# Side chains at a minibinder interface with FabG

The starting design is a 74-residue minibinder that rests its third and fourth helices and two loops against FabG, a 3-oxoacyl-ACP reductase from Tissierellia.

Target sequence: MKRDTVLITGSSRGIGSAIAKTLAKENYNIVINYKEHEIEAKKVFEEIKTYNPNVLMIRADIRKTIEVETMFNEIEKAFGNVDILINNAGIASVRFFQDITEEEWEDIFNVNVHGAYRCIKRAIPSMINNKYGKIIGISSIWGVTGGSLEAHYSATKGAIISMNKALAKELGYSGITVNTVAPGGVDTDMLKDIPKESIDEYCSEFPLQRLAKPEEIANVVKFLISKEASYITGHVLNVNGGAFI

Starting binder sequence: MTAKEIVRRLKRKGKDNLSLLNFDEIEEIADNYGDSPEEIAKLFLALLKYMKQYGFATHGFLMMNIKVLDPSDN

The predicted pose of the binder on its target:
Amino acid sequence: MKRDTVLITGSSRGIGSAIAKTLAKENYNIVINYKEHEIEAKKVFEEIKTYNPNVLMIRADIRKTIEVETMFNEIEKAFGNVDILINNAGIASVRFFQDITEEEWEDIFNVNVHGAYRCIKRAIPSMINNKYGKIIGISSIWGVTGGSLEAHYSATKGAIISMNKALAKELGYSGITVNTVAPGGVDTDMLKDIPKESIDEYCSEFPLQRLAKPEEIANVVKFLISKEASYITGHVLNVNGGAFI
Amino acid sequence: MTAKEIVRRLKRKGKDNLSLLNFDEIEEIADNYGDSPEEIAKLFLALLKYMKQYGFATHGFLMMNIKVLDPSDN
């Protein structure tokens, strides 16, 4: 069987790195993407190499069309076309709505929405030609229901959901599935300095009363790109411990 | 990190970007807490209670404070 090539944007740490490590245990070529966290990306790369030699790490800022093009060109030289695209790269901030500057609004869209758009646009010609491909967007519980003081972030994550639903309808004719995963609270190194009591207070709000492990999100992505999920497209899969039903 | 440093960083990052918060009130809250890990945890819960009056969800409060506590963040 052909070995599918997987690109995971923003995969130097957190959910993205867990996806890369989890999928690398399967018969895939793995492409790690990062912008700034080179040390963390290198650690993920070196770990994956111990059990899967078919791995690349590529620095590219998805704000920049030329860097996306260069990244895809490098992947194509090493592995051939991207068969599976995991749009995970994103940024967030907390603001009262009236305090969101136009510059910040534009920047969060440029990463969270336009970055995904650039990668999708670059990936789909080959998927259409091959009549095979899988696209996963990493959204958020806030893309589904919205978060107070996170309206800009919420808007971008909702945009991913709607864009992917439209793409699922359009690209299904070419044998391509397009799905979205909407995580709730996930235990990443970003939280390491937050007092445990504050984490416990947050977790008391969910039926499962804990943060998800990053691997629990990665396992959902693994399922959605597997042959067992072949009839699933246009879906938004909540992985939030019951925080939103 | 100390209670004073946490509040100093909150004020620096939030005075122009979190315009509805009253940083004099936040400083008064913080004046009641020491710098032990236990006291810092109590400070965080007190700040959460205060900020919920302004519409913060617990998630948003945590996300804001990730950036406050990051030693590499200016």

The binder's loop from Asn17 to Leu21 lies along target Val94, Arg95, Phe96 and Asp99. Helix 3 passes target Pro195, Glu197 and Glu201, and the loop after it reaches target Ser148 and Leu149. Helix 4 meets a broad target surface that includes Trp142, Ile194 and Tyr202.

All structures and binding effects here come from calculation, with no laboratory measurement. Each candidate makes one or more swaps in the current lead, the best binder design so far, and is compared with it.

## Helices 3 and 4 and the neighboring loops

Candidate 1, p.Asn65Met, is predicted to bind more tightly than the start and becomes the current lead. Both side chains only graze target Ile194 from helix 4, and binder Leu62 loses its contact with target Ser198. Methionine may suit a nonpolar neighbor better than an amide does, but the contacts do not explain the gain.

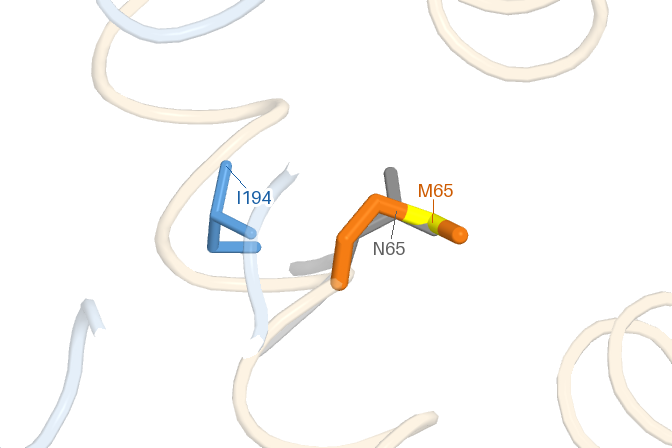
The p.Asn65Met swap near target Ile194, with the old side chain gray, the new one orange and the target residue blue. Here and below, any dashes link polar atoms that lie close in one sampled model; the description keeps to bonds found in a majority of the models.

Candidate 2, p.Leu45Val, ranks far worse and is set aside. Leucine on helix 3 rests against target Glu197, whereas the valine variant cannot be placed reliably on the target. Valine is shorter and less favorable in helices, so either reach or helix stability may suffer.

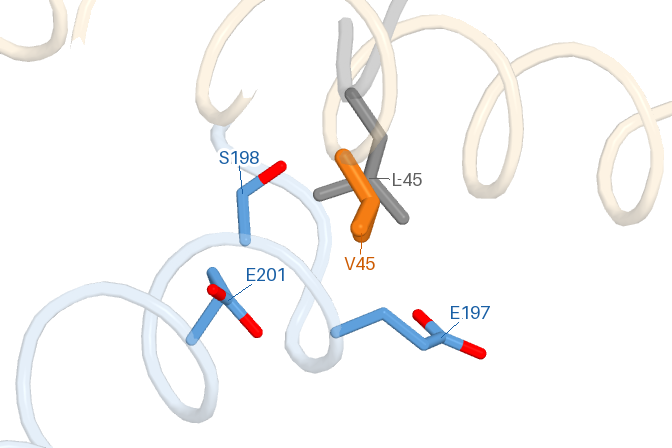
The p.Leu45Val swap with target Glu197, Ser198 and Glu201.

Candidate 3 combines p.Gly55Leu, p.Phe56Tyr and p.Leu69Arg, and predicted binding is much weaker. In the current lead, the loop's Gly55 makes a backbone hydrogen bond to target Ser148, and Phe56 touches target Val94 and Leu149. Leu69 on helix 4 meets target Asp193 and Ile194. The variant has no dependable pose; added bulk or polarity could be responsible, but no single swap can be blamed.

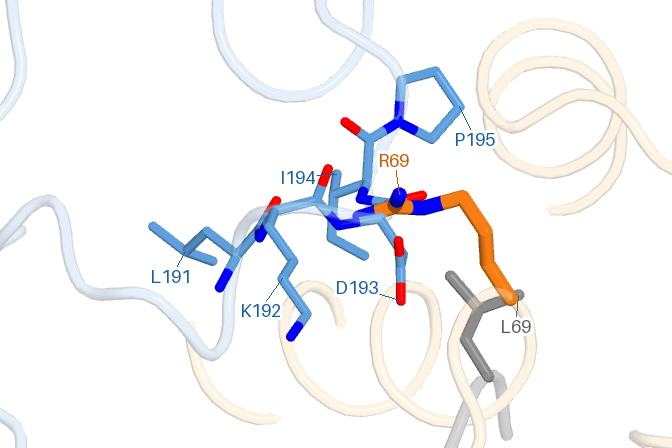
The p.Leu69Arg swap, overlaid on the earlier pose, beside target Leu191 through Pro195.

Candidate 4, p.Leu21Ala, is a much poorer predicted binder. This loop leucine lies against target Phe96, and with alanine the binder's placement becomes uncertain. A methyl group is probably too short to cover the aromatic ring.

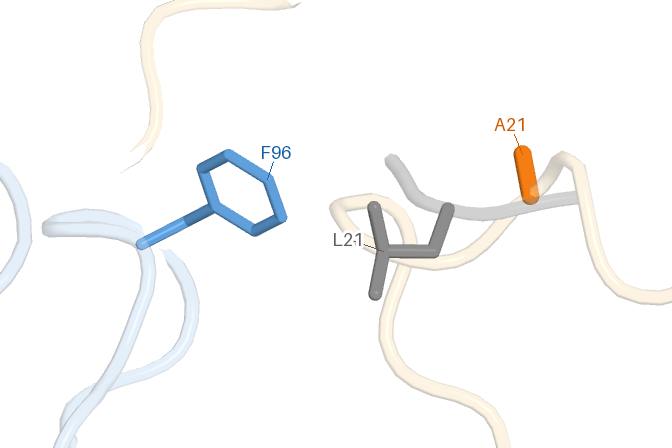
The p.Leu21Ala swap, overlaid on the earlier pose, with target Phe96.

With p.Gly60Phe, p.Leu62Gln and p.Met65Ile, candidate 5 scores far below the current lead. All three lie on helix 4, where Gly60 skims target Val94 and Glu150, Leu62 presses on target Tyr202, and Met65 brushes target Ile194. No reliable complex emerges. Crowding by phenylalanine and burial of polar glutamine are plausible causes, though the swaps cannot be separated.

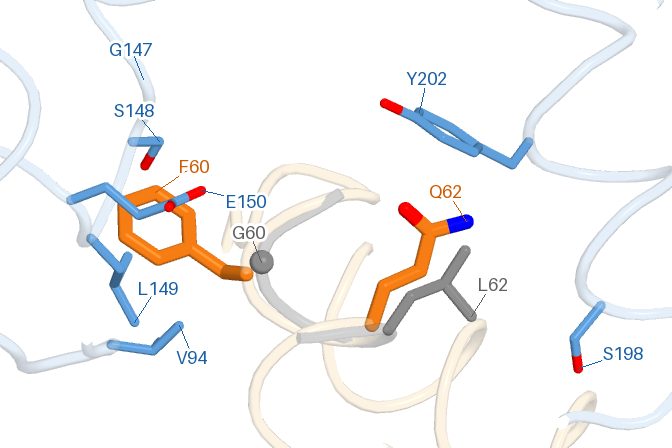
The p.Leu62Gln and p.Gly60Phe swaps, overlaid on the earlier pose, near target Val94, Glu150 and Tyr202.

Candidate 6, p.Leu62Pro, is predicted to bind far more weakly. It removes the leucine that meets target Tyr202 and yields no trustworthy pose. Proline lacks a backbone amide hydrogen, so it may also distort helix 4.

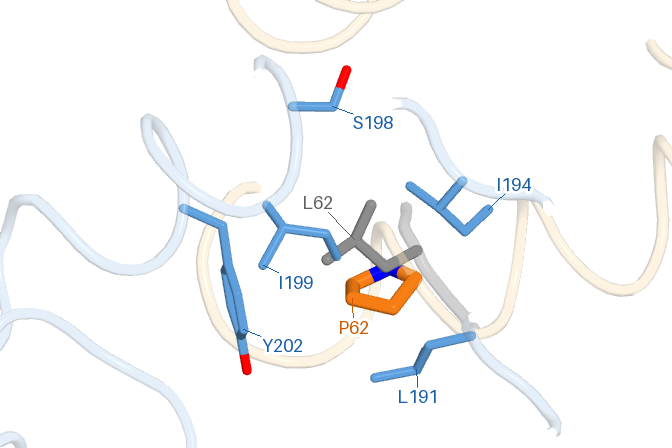
The p.Leu62Pro swap near target Ile194, Ser198 and Tyr202.

## Around target Val94 and Phe96

Candidate 7, p.Met64Val, ranks better and is carried forward along with Met65. Methionine on helix 4 only brushes target Val94, while valine settles against it; binder Leu48 also picks up contact with target Glu201. The compact branched side chain seems to fit this nonpolar spot better than a long, flexible one.

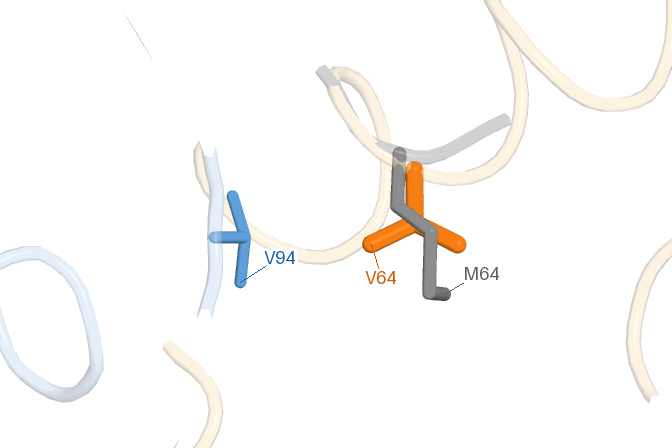
The p.Met64Val swap with target Val94.

For candidate 8, p.Phe56Trp, predicted binding is much weaker. The loop phenylalanine spans target Val94, Phe96 and Leu149, but tryptophan retains only Leu149. Binder Leu18 parts from target Val94 and Arg95, and binder Leu21 from target Phe96, although binder Asn17 gains a hydrogen bond to target Arg95. The larger ring apparently unsettles the neighboring loop.

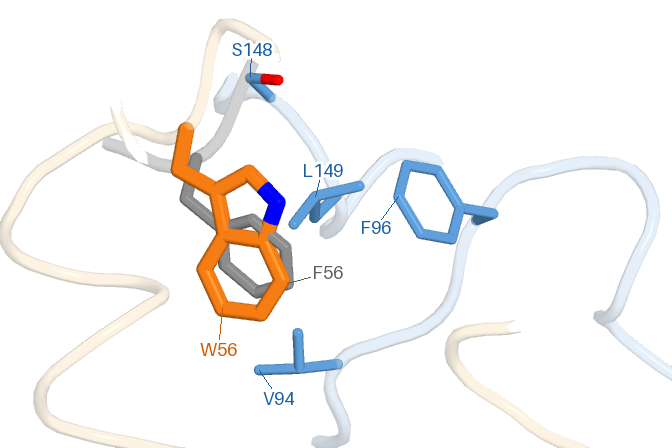
The p.Phe56Trp swap with target Val94, Phe96, Ser148 and Leu149.

Candidate 9, p.Ser19Trp, scores far below the current lead. This loop serine hydrogen-bonds to target Asp99 through both backbone and side chain. Tryptophan instead leans on target Phe96, and binder Leu18 loses its hold on target Val94, Arg95 and Phe96. The small polar residue probably positions the loop so that its nonpolar neighbors can pack.

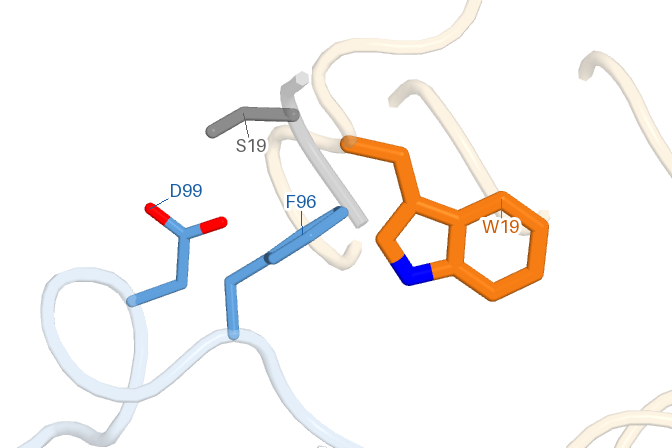
The p.Ser19Trp swap with target Phe96 and Asp99.

## Helix 3 and the start of helix 4

Candidate 10 carries p.Asp16Glu, p.Phe44Trp and p.Leu45Val and ranks far worse. Either acid at loop position 16 scarcely reaches target Asp99. On helix 3, Trp44 keeps target Pro195 and adds Ile194, but Val45 loses target Glu197. Binder Leu18, Ala41 and Leu48 also leave target Arg95, Pro195 and Glu201, respectively. Since p.Leu45Val fares badly alone, it is a likely contributor.

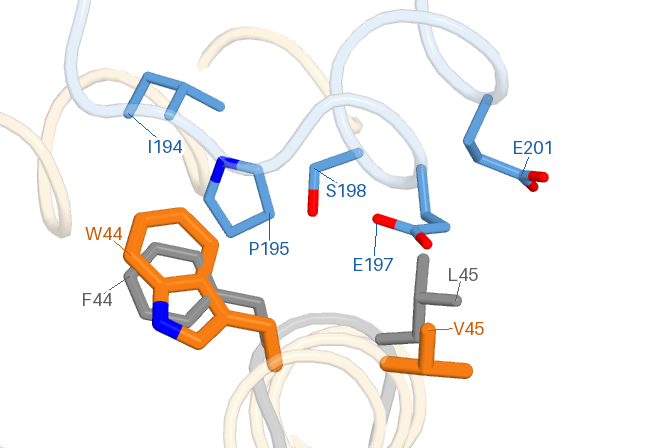
The p.Phe44Trp and p.Leu45Val swaps near target Ile194, Pro195, Glu197 and Glu201.

Candidate 11, p.His59Val, ranks about level with the current lead, which stays. Histidine on helix 4 hydrogen-bonds to target Trp142 and Glu150 and nestles against target Trp142 and Tyr202. Valine keeps the packing without the bonds, and binder Met63 gains contact with target Ala92. Those bonds may add little over bonding to water, or the new contact may compensate.

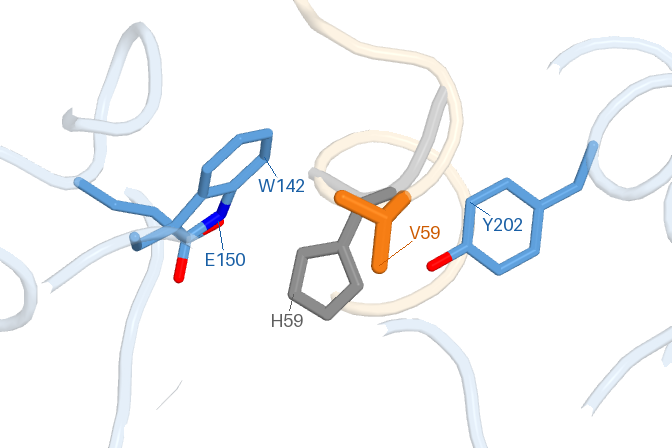
The p.His59Val swap with target Trp142, Glu150 and Tyr202.

Candidate 12, p.Tyr54Asp, is a far poorer predicted binder. Tyrosine at the end of helix 3 lies against target Phe96, while aspartate finds no lasting partner. Binder Leu21 also loses target Phe96, and binder Phe56 loses target Val94. A short, charged side chain presumably cannot support this hydrophobic cluster.

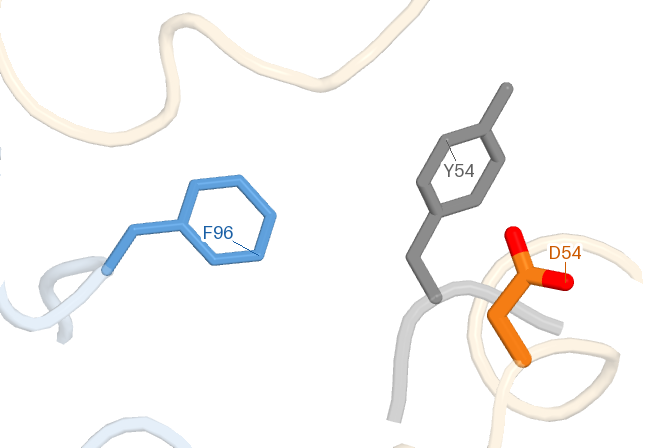
The p.Tyr54Asp swap with target Phe96.

## Along target Val94 to Asp99

Candidate 13 joins p.Asn17Ser, p.Ala57Thr and p.Gly60Ala, and predicted binding is stronger, so all three enter the current lead. Ser17 keeps its loop's contact with target Arg95. In the other loop, Thr57 lightly touches target Trp142, Ser148 and Glu150, where alanine has no consistent contact. Ala60 on helix 4 sits against target Val94, which glycine only skims. Filling small gaps may help, but the credit belongs to the set.

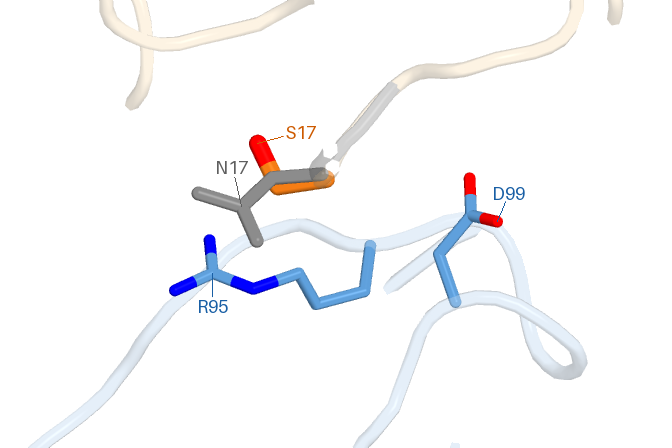
The p.Asn17Ser swap with target Arg95 and Asp99.

Candidate 14, p.Leu18Asp, is predicted to bind more weakly. The loop leucine covers target Val94, Arg95 and Phe96. Aspartate trades this for a backbone hydrogen bond to target Asp99, bringing negative charges together. Binder Ser17 shifts from target Arg95 to Asp99, and binder Ser19 loses a hydrogen bond to that aspartate. Lost packing and repulsion probably both contribute.

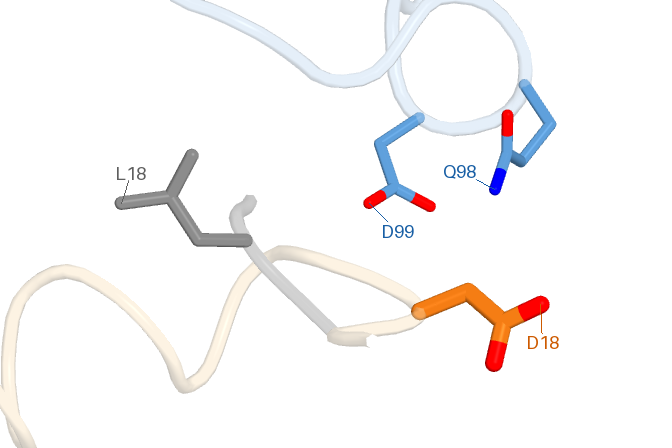
The p.Leu18Asp swap near target Gln98 and Asp99, with the old binder overlaid on the new pose.

Candidate 15, with p.Leu20Arg, p.Phe56Leu and p.Leu62Ile, scores about the same as the current lead and is not retained. In the loops, Arg20 keeps target Phe96 and adds Gln98, while Leu56 keeps target Leu149 but loses Phe96. Ile62 on helix 4 holds target Tyr202 but loses Ile194, and binder Leu18 leaves target Arg95. Each swap may be mild, or gains and losses may cancel.

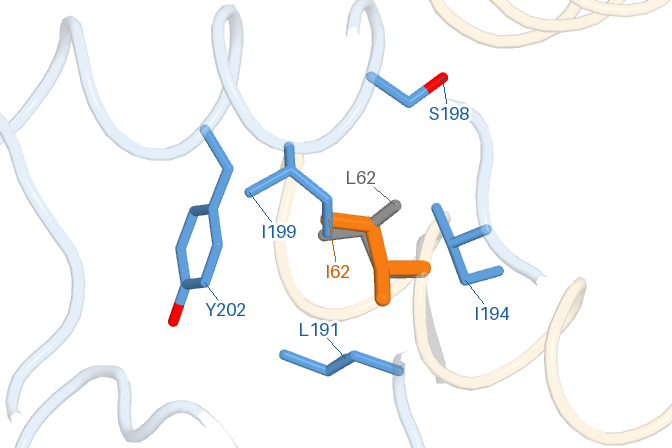
The p.Leu62Ile swap near target Ile194, Ser198 and Tyr202.

Candidate 16, p.Leu21Lys, ranks far worse. Leucine's contact with target Phe96 disappears, and lysine forms no stable replacement. Binder Leu18 also loses target Arg95 and Phe96, though binder Ala41 gains target Glu197. Together with the alanine variant, this suggests that the loop position needs both size and nonpolar character.

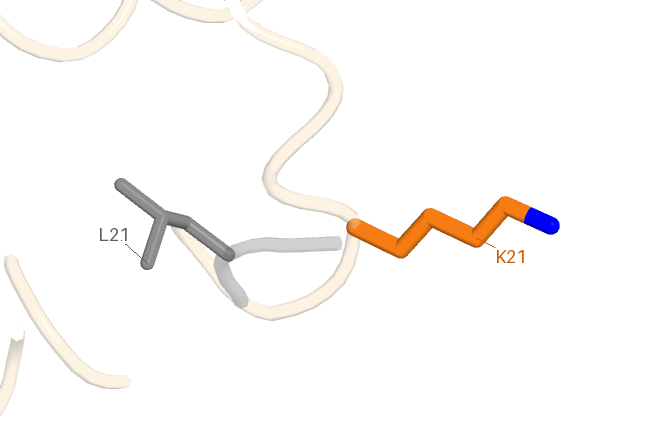
The p.Leu21Lys swap, with the old binder overlaid on the new pose.

Candidate 17, p.Ser17Arg, leaves predicted binding essentially unchanged, and serine stays. Either loop residue touches target Arg95, although arginine brings a like charge close. Flexible side chains and surrounding water may soften the repulsion.

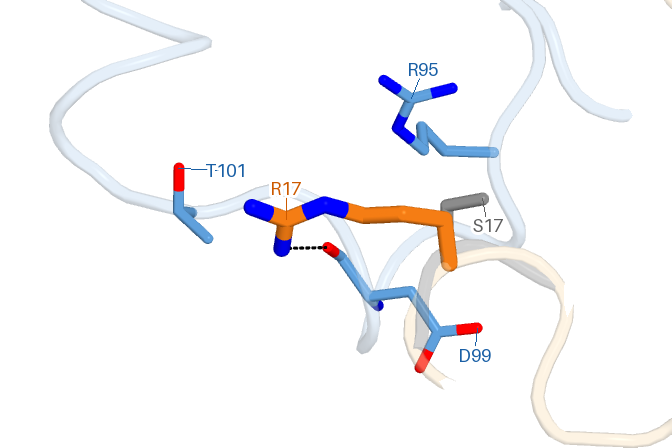
The p.Ser17Arg swap with target Arg95, Asp99 and Thr101.

## The whole interface

The best design is candidate 13, which carries p.Asn17Ser, p.Ala57Thr, p.Gly60Ala, p.Met64Val and p.Asn65Met. It ranks far better than the start, and its interface is predicted with confidence.

Final binder sequence: MTAKEIVRRLKRKGKDSLSLLNFDEIEEIADNYGDSPEEIAKLFLALLKYMKQYGFTTHAFLMVMIKVLDPSDN

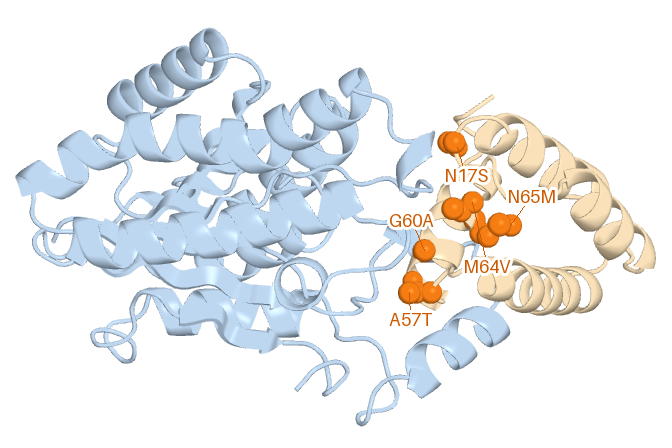
The final complex, with the target pale blue, the binder pale orange and side chains that differ from the start as orange spheres.

The predictions favor a hydrophobic cluster around target Val94, Phe96 and Leu149, supplied by binder Leu18, Leu21, Tyr54 and Phe56, with binder Ser19 hydrogen-bonded to target Asp99. They disfavor aspartate at binder positions 18 and 54, alanine or lysine at 21, and tryptophan at 19 or 56.

On the binder's helices, they favor leucine over valine at 45, compact valine at 64 and methionine over asparagine at 65. Position 62 appears to need a nonpolar, helix-compatible residue against target Tyr202, so proline is best avoided. Binder Ser17, Thr57 and Ala60 are supported only as a group, while positions 17 and 59 each tolerate a quite different side chain. Overall, the predictions favor preserving the nonpolar cover of target Phe96 and fitting small side chains closely against target Val94.